Engineer: The target is a fucose-specific lectin from Actinomycetes.

Target sequence: MAWTQITGMTTTLPVAMIYGRDQELFVFAVSTDQRLHLNRKPADTWLGWTPFPQPGQTKYAVAAAQGPGGNVIVFHTGLNGKLYQSGQSGDDWTPWELLDGGAGSTPQAMAVAQTGKNMAWCHIGADNRVYTDAIEFLTAE

Starting minibinder: MDIFYKVFLRPKGSKDEKLTYYAFFDDSEAFIKAVLKKIKEKNLELVEVIILNEKNREEHQKIVKKLKKEAKKLQ

Backbone model:
């Protein structure tokens, strides 16, 4: 086994990775300007880092999940400590949507897990306790 | 056209419980069928749909209007 560099990014801030549709690999990296960047590998070649199309900043957490049909959902904890999500829509991404957190939220990492039909989050609330929530995806089946 | 919506449903006759679903579809007919199936399976009613897509708002609003019309038939 040998590690391979995904060239073009130098940072000490968070990364997240997930497969999307058709085995396409997505990597989200927070650049030193606290802006999210995206790189994609649809086949055998990384396409290059680009700024995430929706403006927003983070230095605390990035997470990703695969929705039904392979659409990617990306999450971050904003500089204000609030949780946000953006979902893949064709070649576009939805504007960052604020997510409600249990007992407020803190500027800390979140975790996301999913199955083919469900997704769950956990985060630390403003009372320093762990909170979780879950949702179901609507599916064609 | 790609769809990313939040769909809020609730059990018929209840005003307190609201169930949240995410919908990712590339076909409006499939989206509508999936919502109606969920409504029938769990005896729910449609509360609200939030369009998360930024572009094509008028087309998305037409899809939501059609869903609301079809969901009303199940009451």
């Amino acid at each position: 086994m040998a590690w391979t560099q995904i060239t073009g990014m130098t940072t000490t801030l968070p990364v997240a990775m997930i497969y999307g549709r058709d085995q396409e690999l997505f990597v989200f990296a927070v650049s030193t300007d606290q802006r999210l960047h995206l790189n994609r590998k649809p086949a055998d070649t990384w396409l290059g880092w680009t700024p995430f199309p929706q403006p927003g900043q983070t230095k605390y957490a990035v997470a990703a999940a695969q929705g039904p049909g392979g659409n990617v959902i990306v999450f971050h904890t904003g500089l204000n400590g609030k949780l946000y999500q953006s979902g893949q829509s064709g070649d576009d991404w939805t504007p960052w949507e604020l997510l409600d957190g249990g007992a407020g939220s803190t500027p800390q990492a979140m975790a996301v897990a999913q199955t083919g039909k469900n997704m769950a989050w956990c985060h630390i609330g403003a009372d320093n306790r762990v909170y979780t929530d879950a949702i179901e995806f609507l599916t064609a089946e | 056209m790609d769809i990313f919506y939040k769909v809020f449903l609730r059990p018929k006759g209840s005003k307190d419980e609201k169930l949240t679903y995410y919908a990712f579809f590339d076909d409006s007919e499939a989206f509508i069928k999936a919502v109606l199936k969920k409504i029938k399976e769990k005896n729910l009613e449609l509360v609200e749909v939030i369009i998360l897509n930024e572009k094509n708002r008028e087309e998305h609003q037409k899809i939501v209007k059609k869903l609301k019309k079809e969901a009303k038939k199940l009451q």

Analyst: All structures and binding effects here are computed estimates, untested by experiment.

Engineer: If we introduce F24Y+V35F+K55N, should we expect the binder to improve?

Analyst: No, expect a steep decline. In the starting design, our first template, binder F24 rests against target P68, N71 and I73, V35 grazes target L138, and K55 forms a salt bridge with target D92. The mutant cannot be placed reliably on the target, and no single mutation can be blamed.

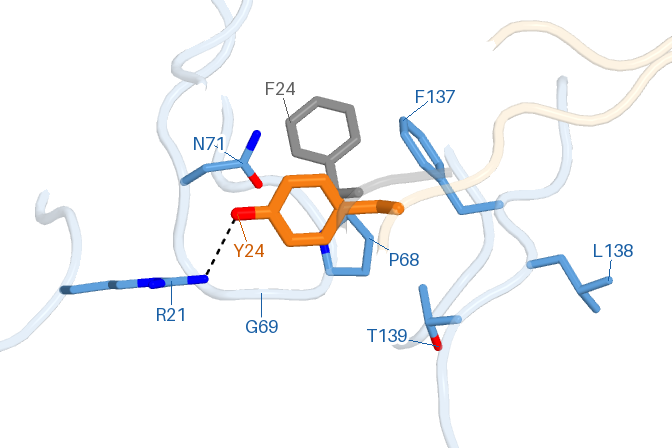
F24Y near target P68, N71 and F137, with the old side chain gray, the new one orange and target residues blue. Only one of the repeated predictions is pictured each time, with dashes for its possible hydrogen bonds; the text goes by what most predictions agree on, which may be fewer bonds.

Engineer: Would ordering K38N give me a better binder?

Analyst: No, a worse one is predicted. K38, on the binder's first helix, pairs with target E136 and touches L138. Asparagine keeps the L138 contact but is shorter and uncharged, so the lost salt bridge probably explains the drop.

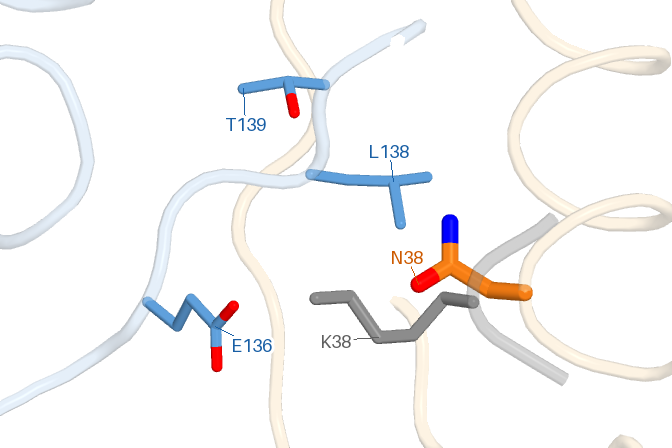
K38N beside target E136 and L138.

Engineer: Rate A23K as a change to binding.

Analyst: Very harmful, most likely. A23, on the binder's second strand, lies against target L138. With lysine, no dependable complex emerges, perhaps because a long, charged side chain cannot fit where a methyl group sits.

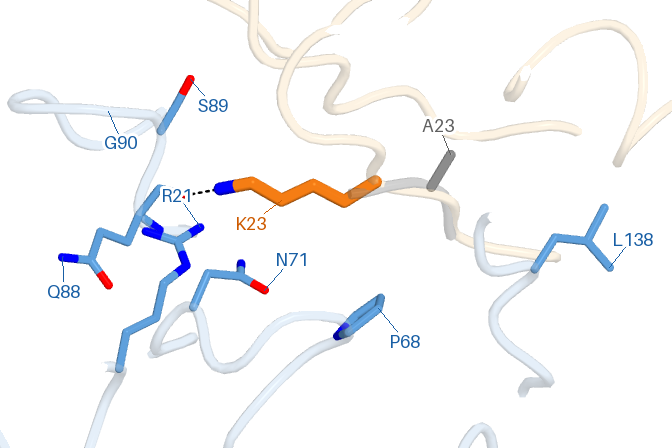
A23K with target L138, P68 and N71.

Engineer: Is E54W a stronger binder than the template, or a weaker one?

Analyst: Stronger, by prediction, and it becomes the template. This binder loop position gives up a hydrogen bond to target Q54 but stays against P95, whose ring may suit an aromatic partner. Binder K6 also trades its salt bridge with target E97 for hydrogen bonds to Q85 and the L99 backbone, so the gain may not be purely local.

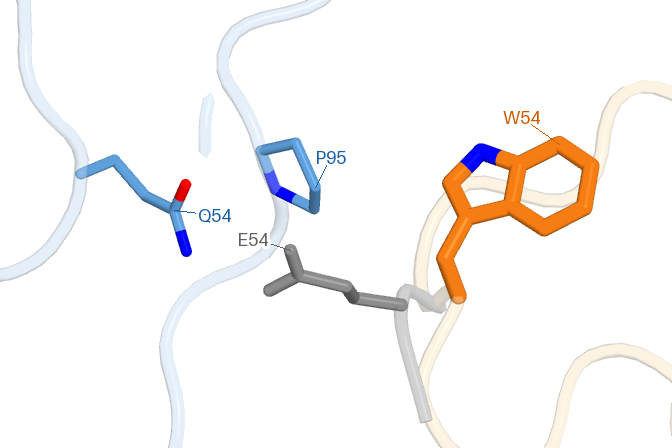
E54W beside target Q54 and P95.

Engineer: Is it true that W54E+K68M+E70L would leave binding unaffected?

Analyst: No, predicted binding drops. Restoring glutamate recovers the bond to target Q54, and binder K6 returns to target E97. Binder positions 68 and 70, on the second helix, make no lasting target contact before or after. Undoing the tryptophan is a plausible cause, but it isn't isolated.

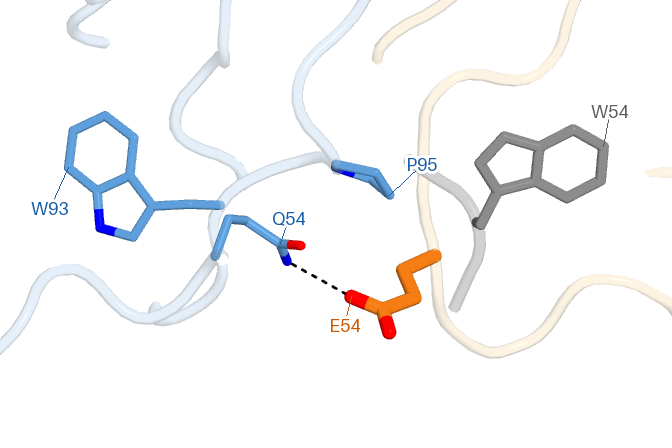
W54E near target Q54, W93 and P95.

Engineer: If we introduce I3V+L9M+L52K, should we expect improvement?

Analyst: No, expect a decline. Binder loop residue L52 nestles against target Q85 and E97, whereas lysine forms a salt bridge with E97 and leaves Q85. On the first strand, M9 reaches target L138 and position 3 stays out of contact. The new contacts don't rescue the combination.

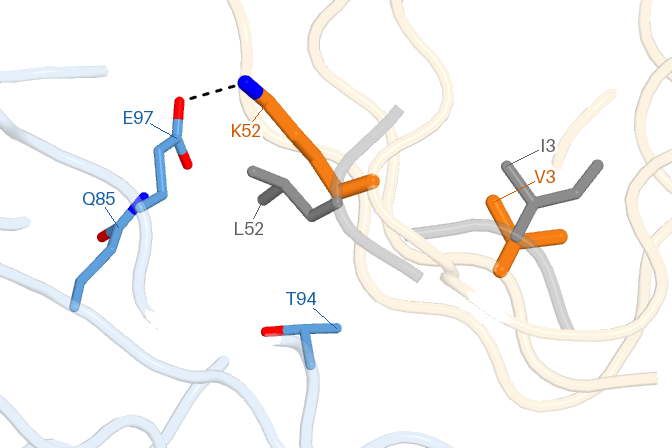
L52K and I3V, with target Q85, T94 and E97.

Engineer: Would ordering S28P give me a better binder?

Analyst: No, a much worse one, as modelled. Neither residue has a steady target contact at this position in the binder's first helix, yet binder Y22 loses touch with target P68 and M119. Proline restricts the backbone and may shift the fold, though the contacts don't establish that.

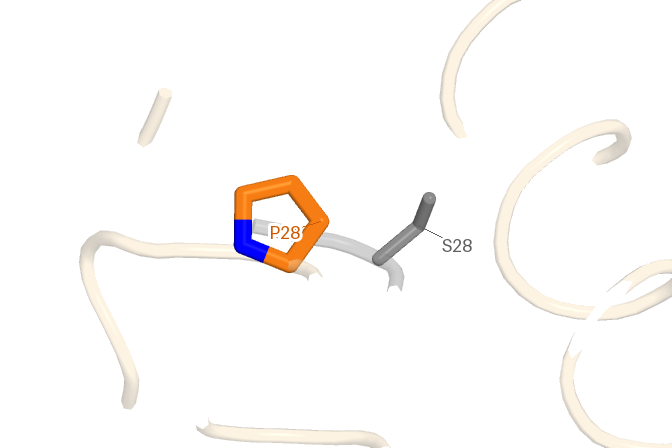
S28P, with no target residue close enough to be drawn.

Engineer: How would you rate A34V?

Analyst: Harmful, most likely. A34, on the binder's first helix, sits against target L138, while valine only brushes L138, T139 and A140. The backbone pairing of binder T20 with target E136 also disappears. In this template, the branched side chain may nudge the partners out of alignment.

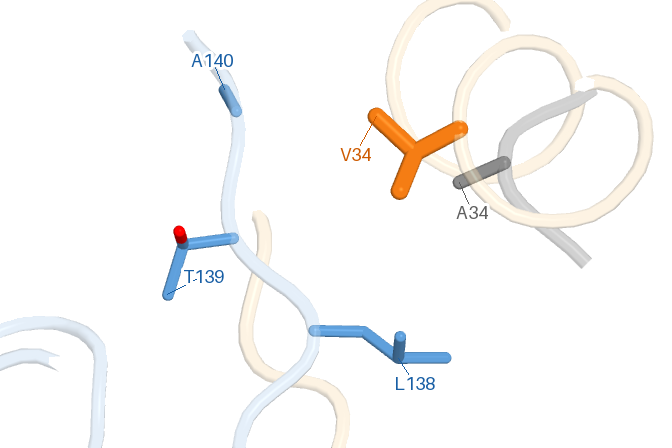
A34V beside target L138, T139 and A140.

Engineer: Which describes L52T, stronger or weaker than the template?

Analyst: Far weaker, the predictions say. Threonine only skims target T94 and E97, where leucine lies firmly against Q85 and E97. Together with the lysine mutant, this suggests the position prefers a sizeable nonpolar side chain.

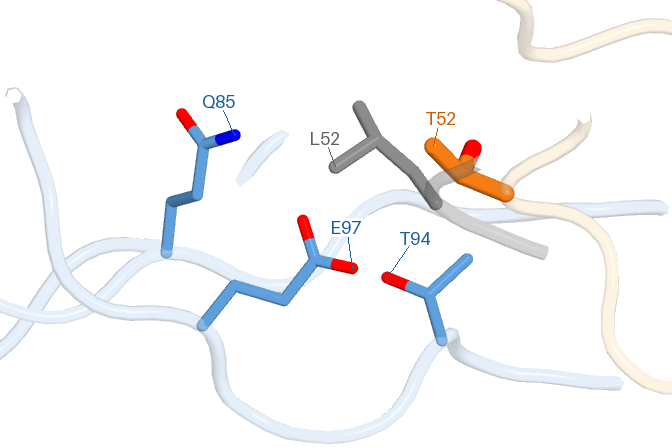
L52T near target Q85, T94 and E97.

Engineer: Would I3V+L52K+W54E leave binding unaffected?

Analyst: No, computed binding falls sharply. Binder K52 pairs with target E97 but leaves Q85, E54 bonds to target Q54, and V3 stays off the interface. Replacing both large hydrophobic loop residues may cost more than these polar contacts return, though their shares are unknown.

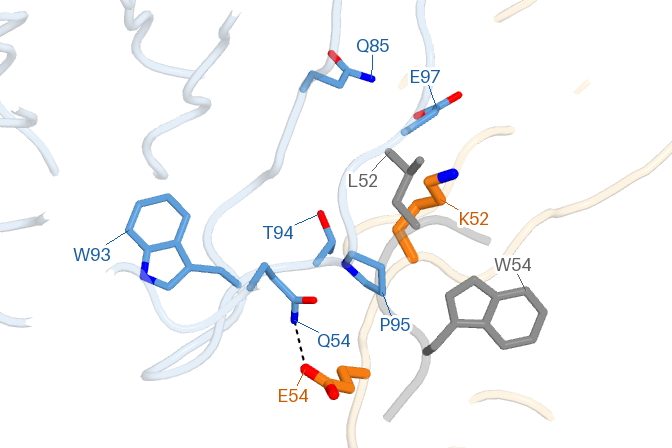
L52K and W54E, with target Q54, Q85, P95 and E97.

Engineer: If we introduce K37E, should the binder improve?

Analyst: No, expect a decline. K37, on the binder's first helix, donates a hydrogen bond to the backbone of target E141. Glutamate cannot do that and loses contact, and its negative charge is probably unwelcome near this acidic residue.

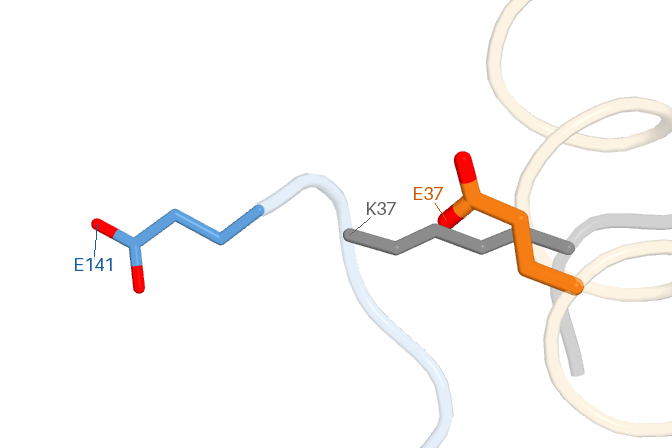
K37E near target E141.

Engineer: Would ordering F25K get me a better binder?

Analyst: No, a far worse one is expected. F25, on the binder's second strand, covers target L138, T139 and A140. Lysine leaves the binding arrangement uncertain, which suggests this largely nonpolar stretch needs a hydrophobic cover.

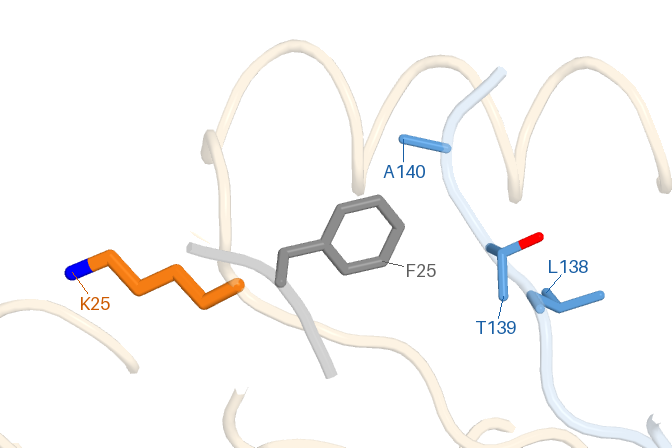
F25K beside target L138, T139 and A140.

Engineer: Rate A23L+V35D+N53L.

Analyst: Very harmful, most likely. In the template, binder A23 and V35 border target L138, and N53 hydrogen-bonds to target S89. The mutant has no trustworthy placement. Crowding at 23, a charge beside leucine and a lost hydrogen bond are all possible causes.

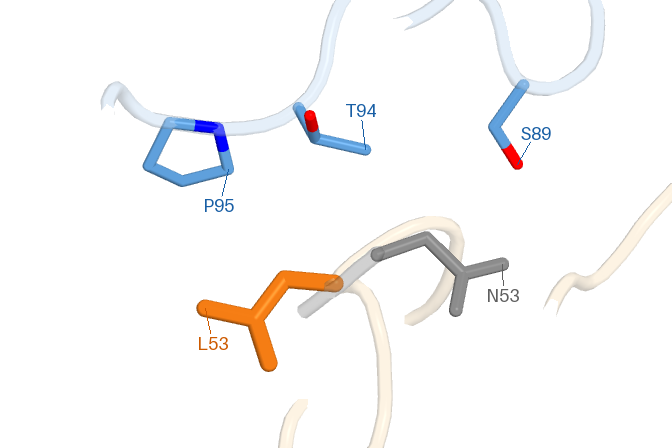
N53L near target S89, T94 and P95, with the mutant laid onto the template's pose.

Engineer: Is N53W stronger or weaker than the template?

Analyst: Weaker, by prediction. Tryptophan spreads from the binder's loop across target S89, D92, W93 and T94 but gives up asparagine's hydrogen bond to S89. Binder D2 picks up a bond to S89 while losing its own to the G90 backbone. A small polar residue seems to suit this spot better than extra bulk.

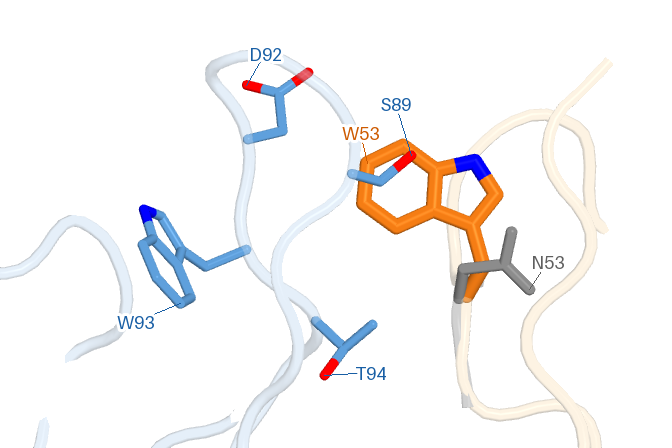
N53W with target S89, D92, W93 and T94.

Engineer: Is it true that F4S+T20Y+Y22M would leave binding unchanged?

Analyst: No, modelled binding drops steeply. Binder Y22 contacts target P68, I73, M119, W121, I135 and F137 and hydrogen-bonds to Q85. Methionine retains only I135 and the backbone pairing with E136 and L138. Binder S4 abandons target I73 and G87, and Y20 loses its backbone pairing with target E136. The lost aromatic packing is a likely cause, but the effects can't be separated.

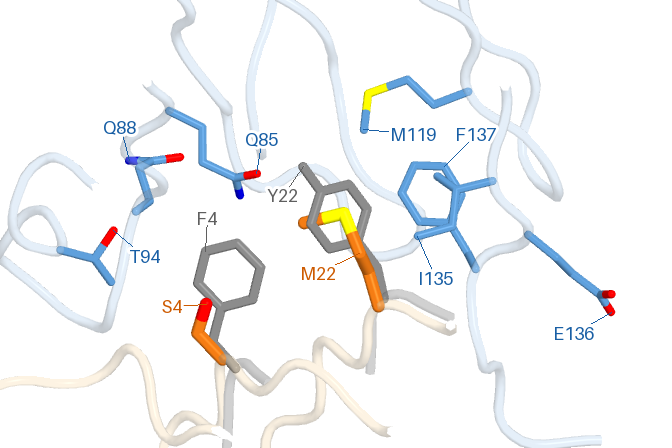
Y22M and F4S, with target Q85, T94, M119, I135 and F137.

Engineer: If we introduce L19K+W54E+E70L, should we expect improvement?

Analyst: Yes, improvement is expected, and this becomes the template. On the binder's second strand, L19 has no steady target contact, but lysine forms a salt bridge with target E136. Binder E54 regains target Q54, K6 pairs with target E97 again, and L70 stays off the interface. W54E+E70L fared worse alongside K68M, which points toward K19, although L19K is never tested alone.

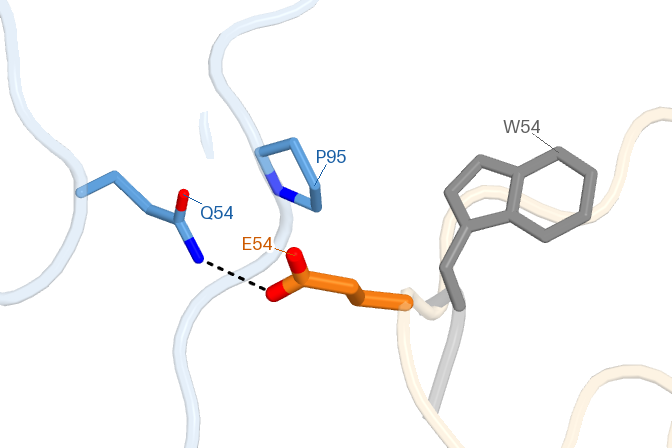
W54E beside target Q54 and P95.

Engineer: Would ordering A30E give me a better binder than I have now?

Analyst: No, an equivalent one is predicted, so the template stays. Alanine here, on the binder's first helix, makes no lasting target contact, and glutamate merely brushes target A140. The position seems peripheral enough to tolerate a charge.

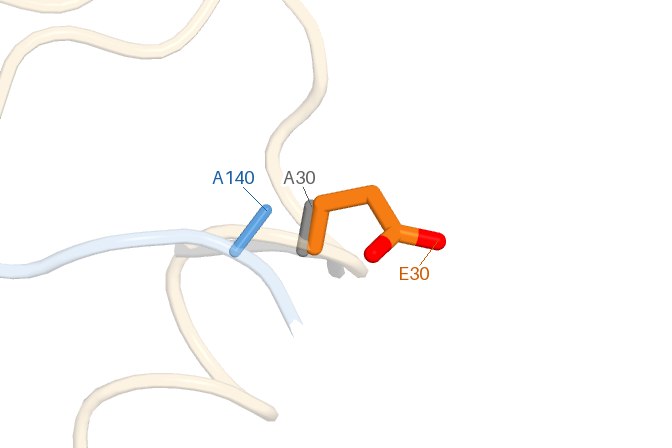
A30E near target A140.

Engineer: Rate Y21P.

Analyst: Very harmful, most likely. Binder Y21 lies against target E136 and L138, and proline keeps only L138. It also lacks a backbone NH and fits strands poorly, so it may distort the segment where neighboring Y22 pairs with the target.

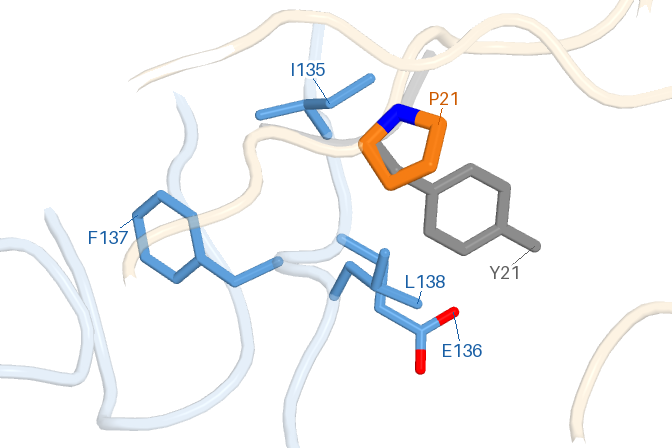
Y21P beside target I135, E136, F137 and L138.

Engineer: Is S14T+K33E+A34V stronger or weaker than the template?

Analyst: Neither; predicted binding is equivalent, and the template stays. Binder positions 14, in a loop, and 33, in the first helix, remain out of contact. V34 now sits firmly against target L138, T139 and A140, but binder F25 loses T139 and A140, so one contact may simply replace another. A34V alone hurt the previous template, so its effect seems to depend on context.

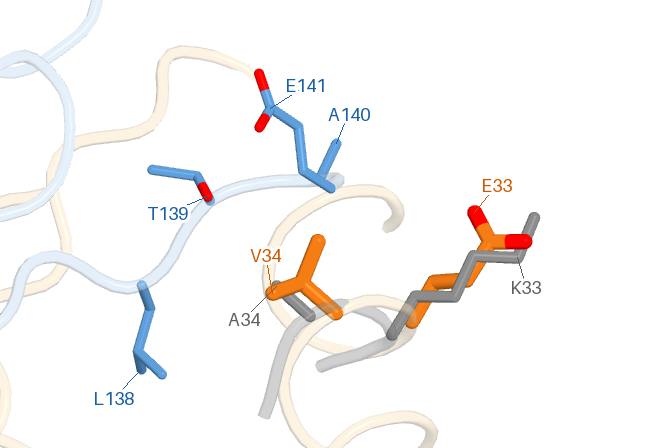
A34V and K33E, with target L138, T139, A140 and E141.

Engineer: Which design comes out best?

Analyst: The one carrying L19K+E70L relative to the start, with position 54 back at glutamate. It is predicted to bind far better than the starting design, with a confidently modelled interface.

Final sequence: MDIFYKVFLRPKGSKDEKKTYYAFFDDSEAFIKAVLKKIKEKNLELVEVIILNEKNREEHQKIVKKLKKLAKKLQ

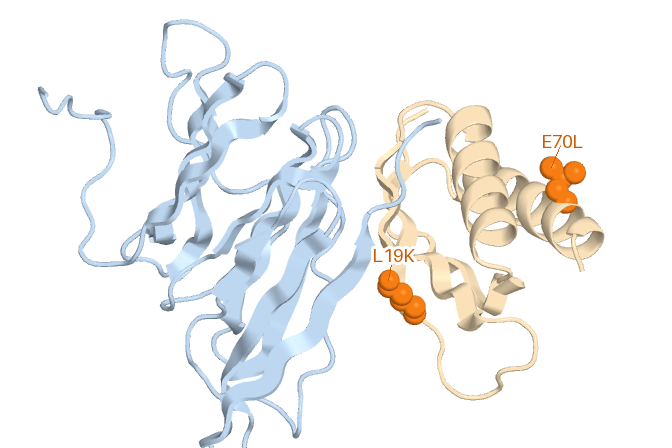
The final complex, with the target pale blue, the binder pale orange and side chains that differ from the start as orange spheres.

Engineer: What does this target want from a binder?

Analyst: The predictions favor a binder strand that pairs with the target backbone at E136 and L138 and is rich in aromatic residues. Binder Y22 reaches target M119, W121, I135 and F137 while bonding to Q85, and Y21 and F25 cover target L138. Binder F4 and F24 add further packing, though they are only changed in combinations. Position 23 appears to need a small side chain.

Around that core, they favor lysines facing the target's acidic residues: binder K38 and probably K19 for E136, and K37 for E141, with K6 and K55 pairing with target E97 and D92. In the binder's loop, they prefer leucine at 52 and asparagine at 53, while 54 accepts tryptophan or glutamate depending on the rest of the design.

They disfavor proline at binder positions 21 and 28, lysine at 23 or 25, glutamate at 37 and a small polar residue at 52. Extra contacts, like those tryptophan makes at 53, do not by themselves improve predicted binding.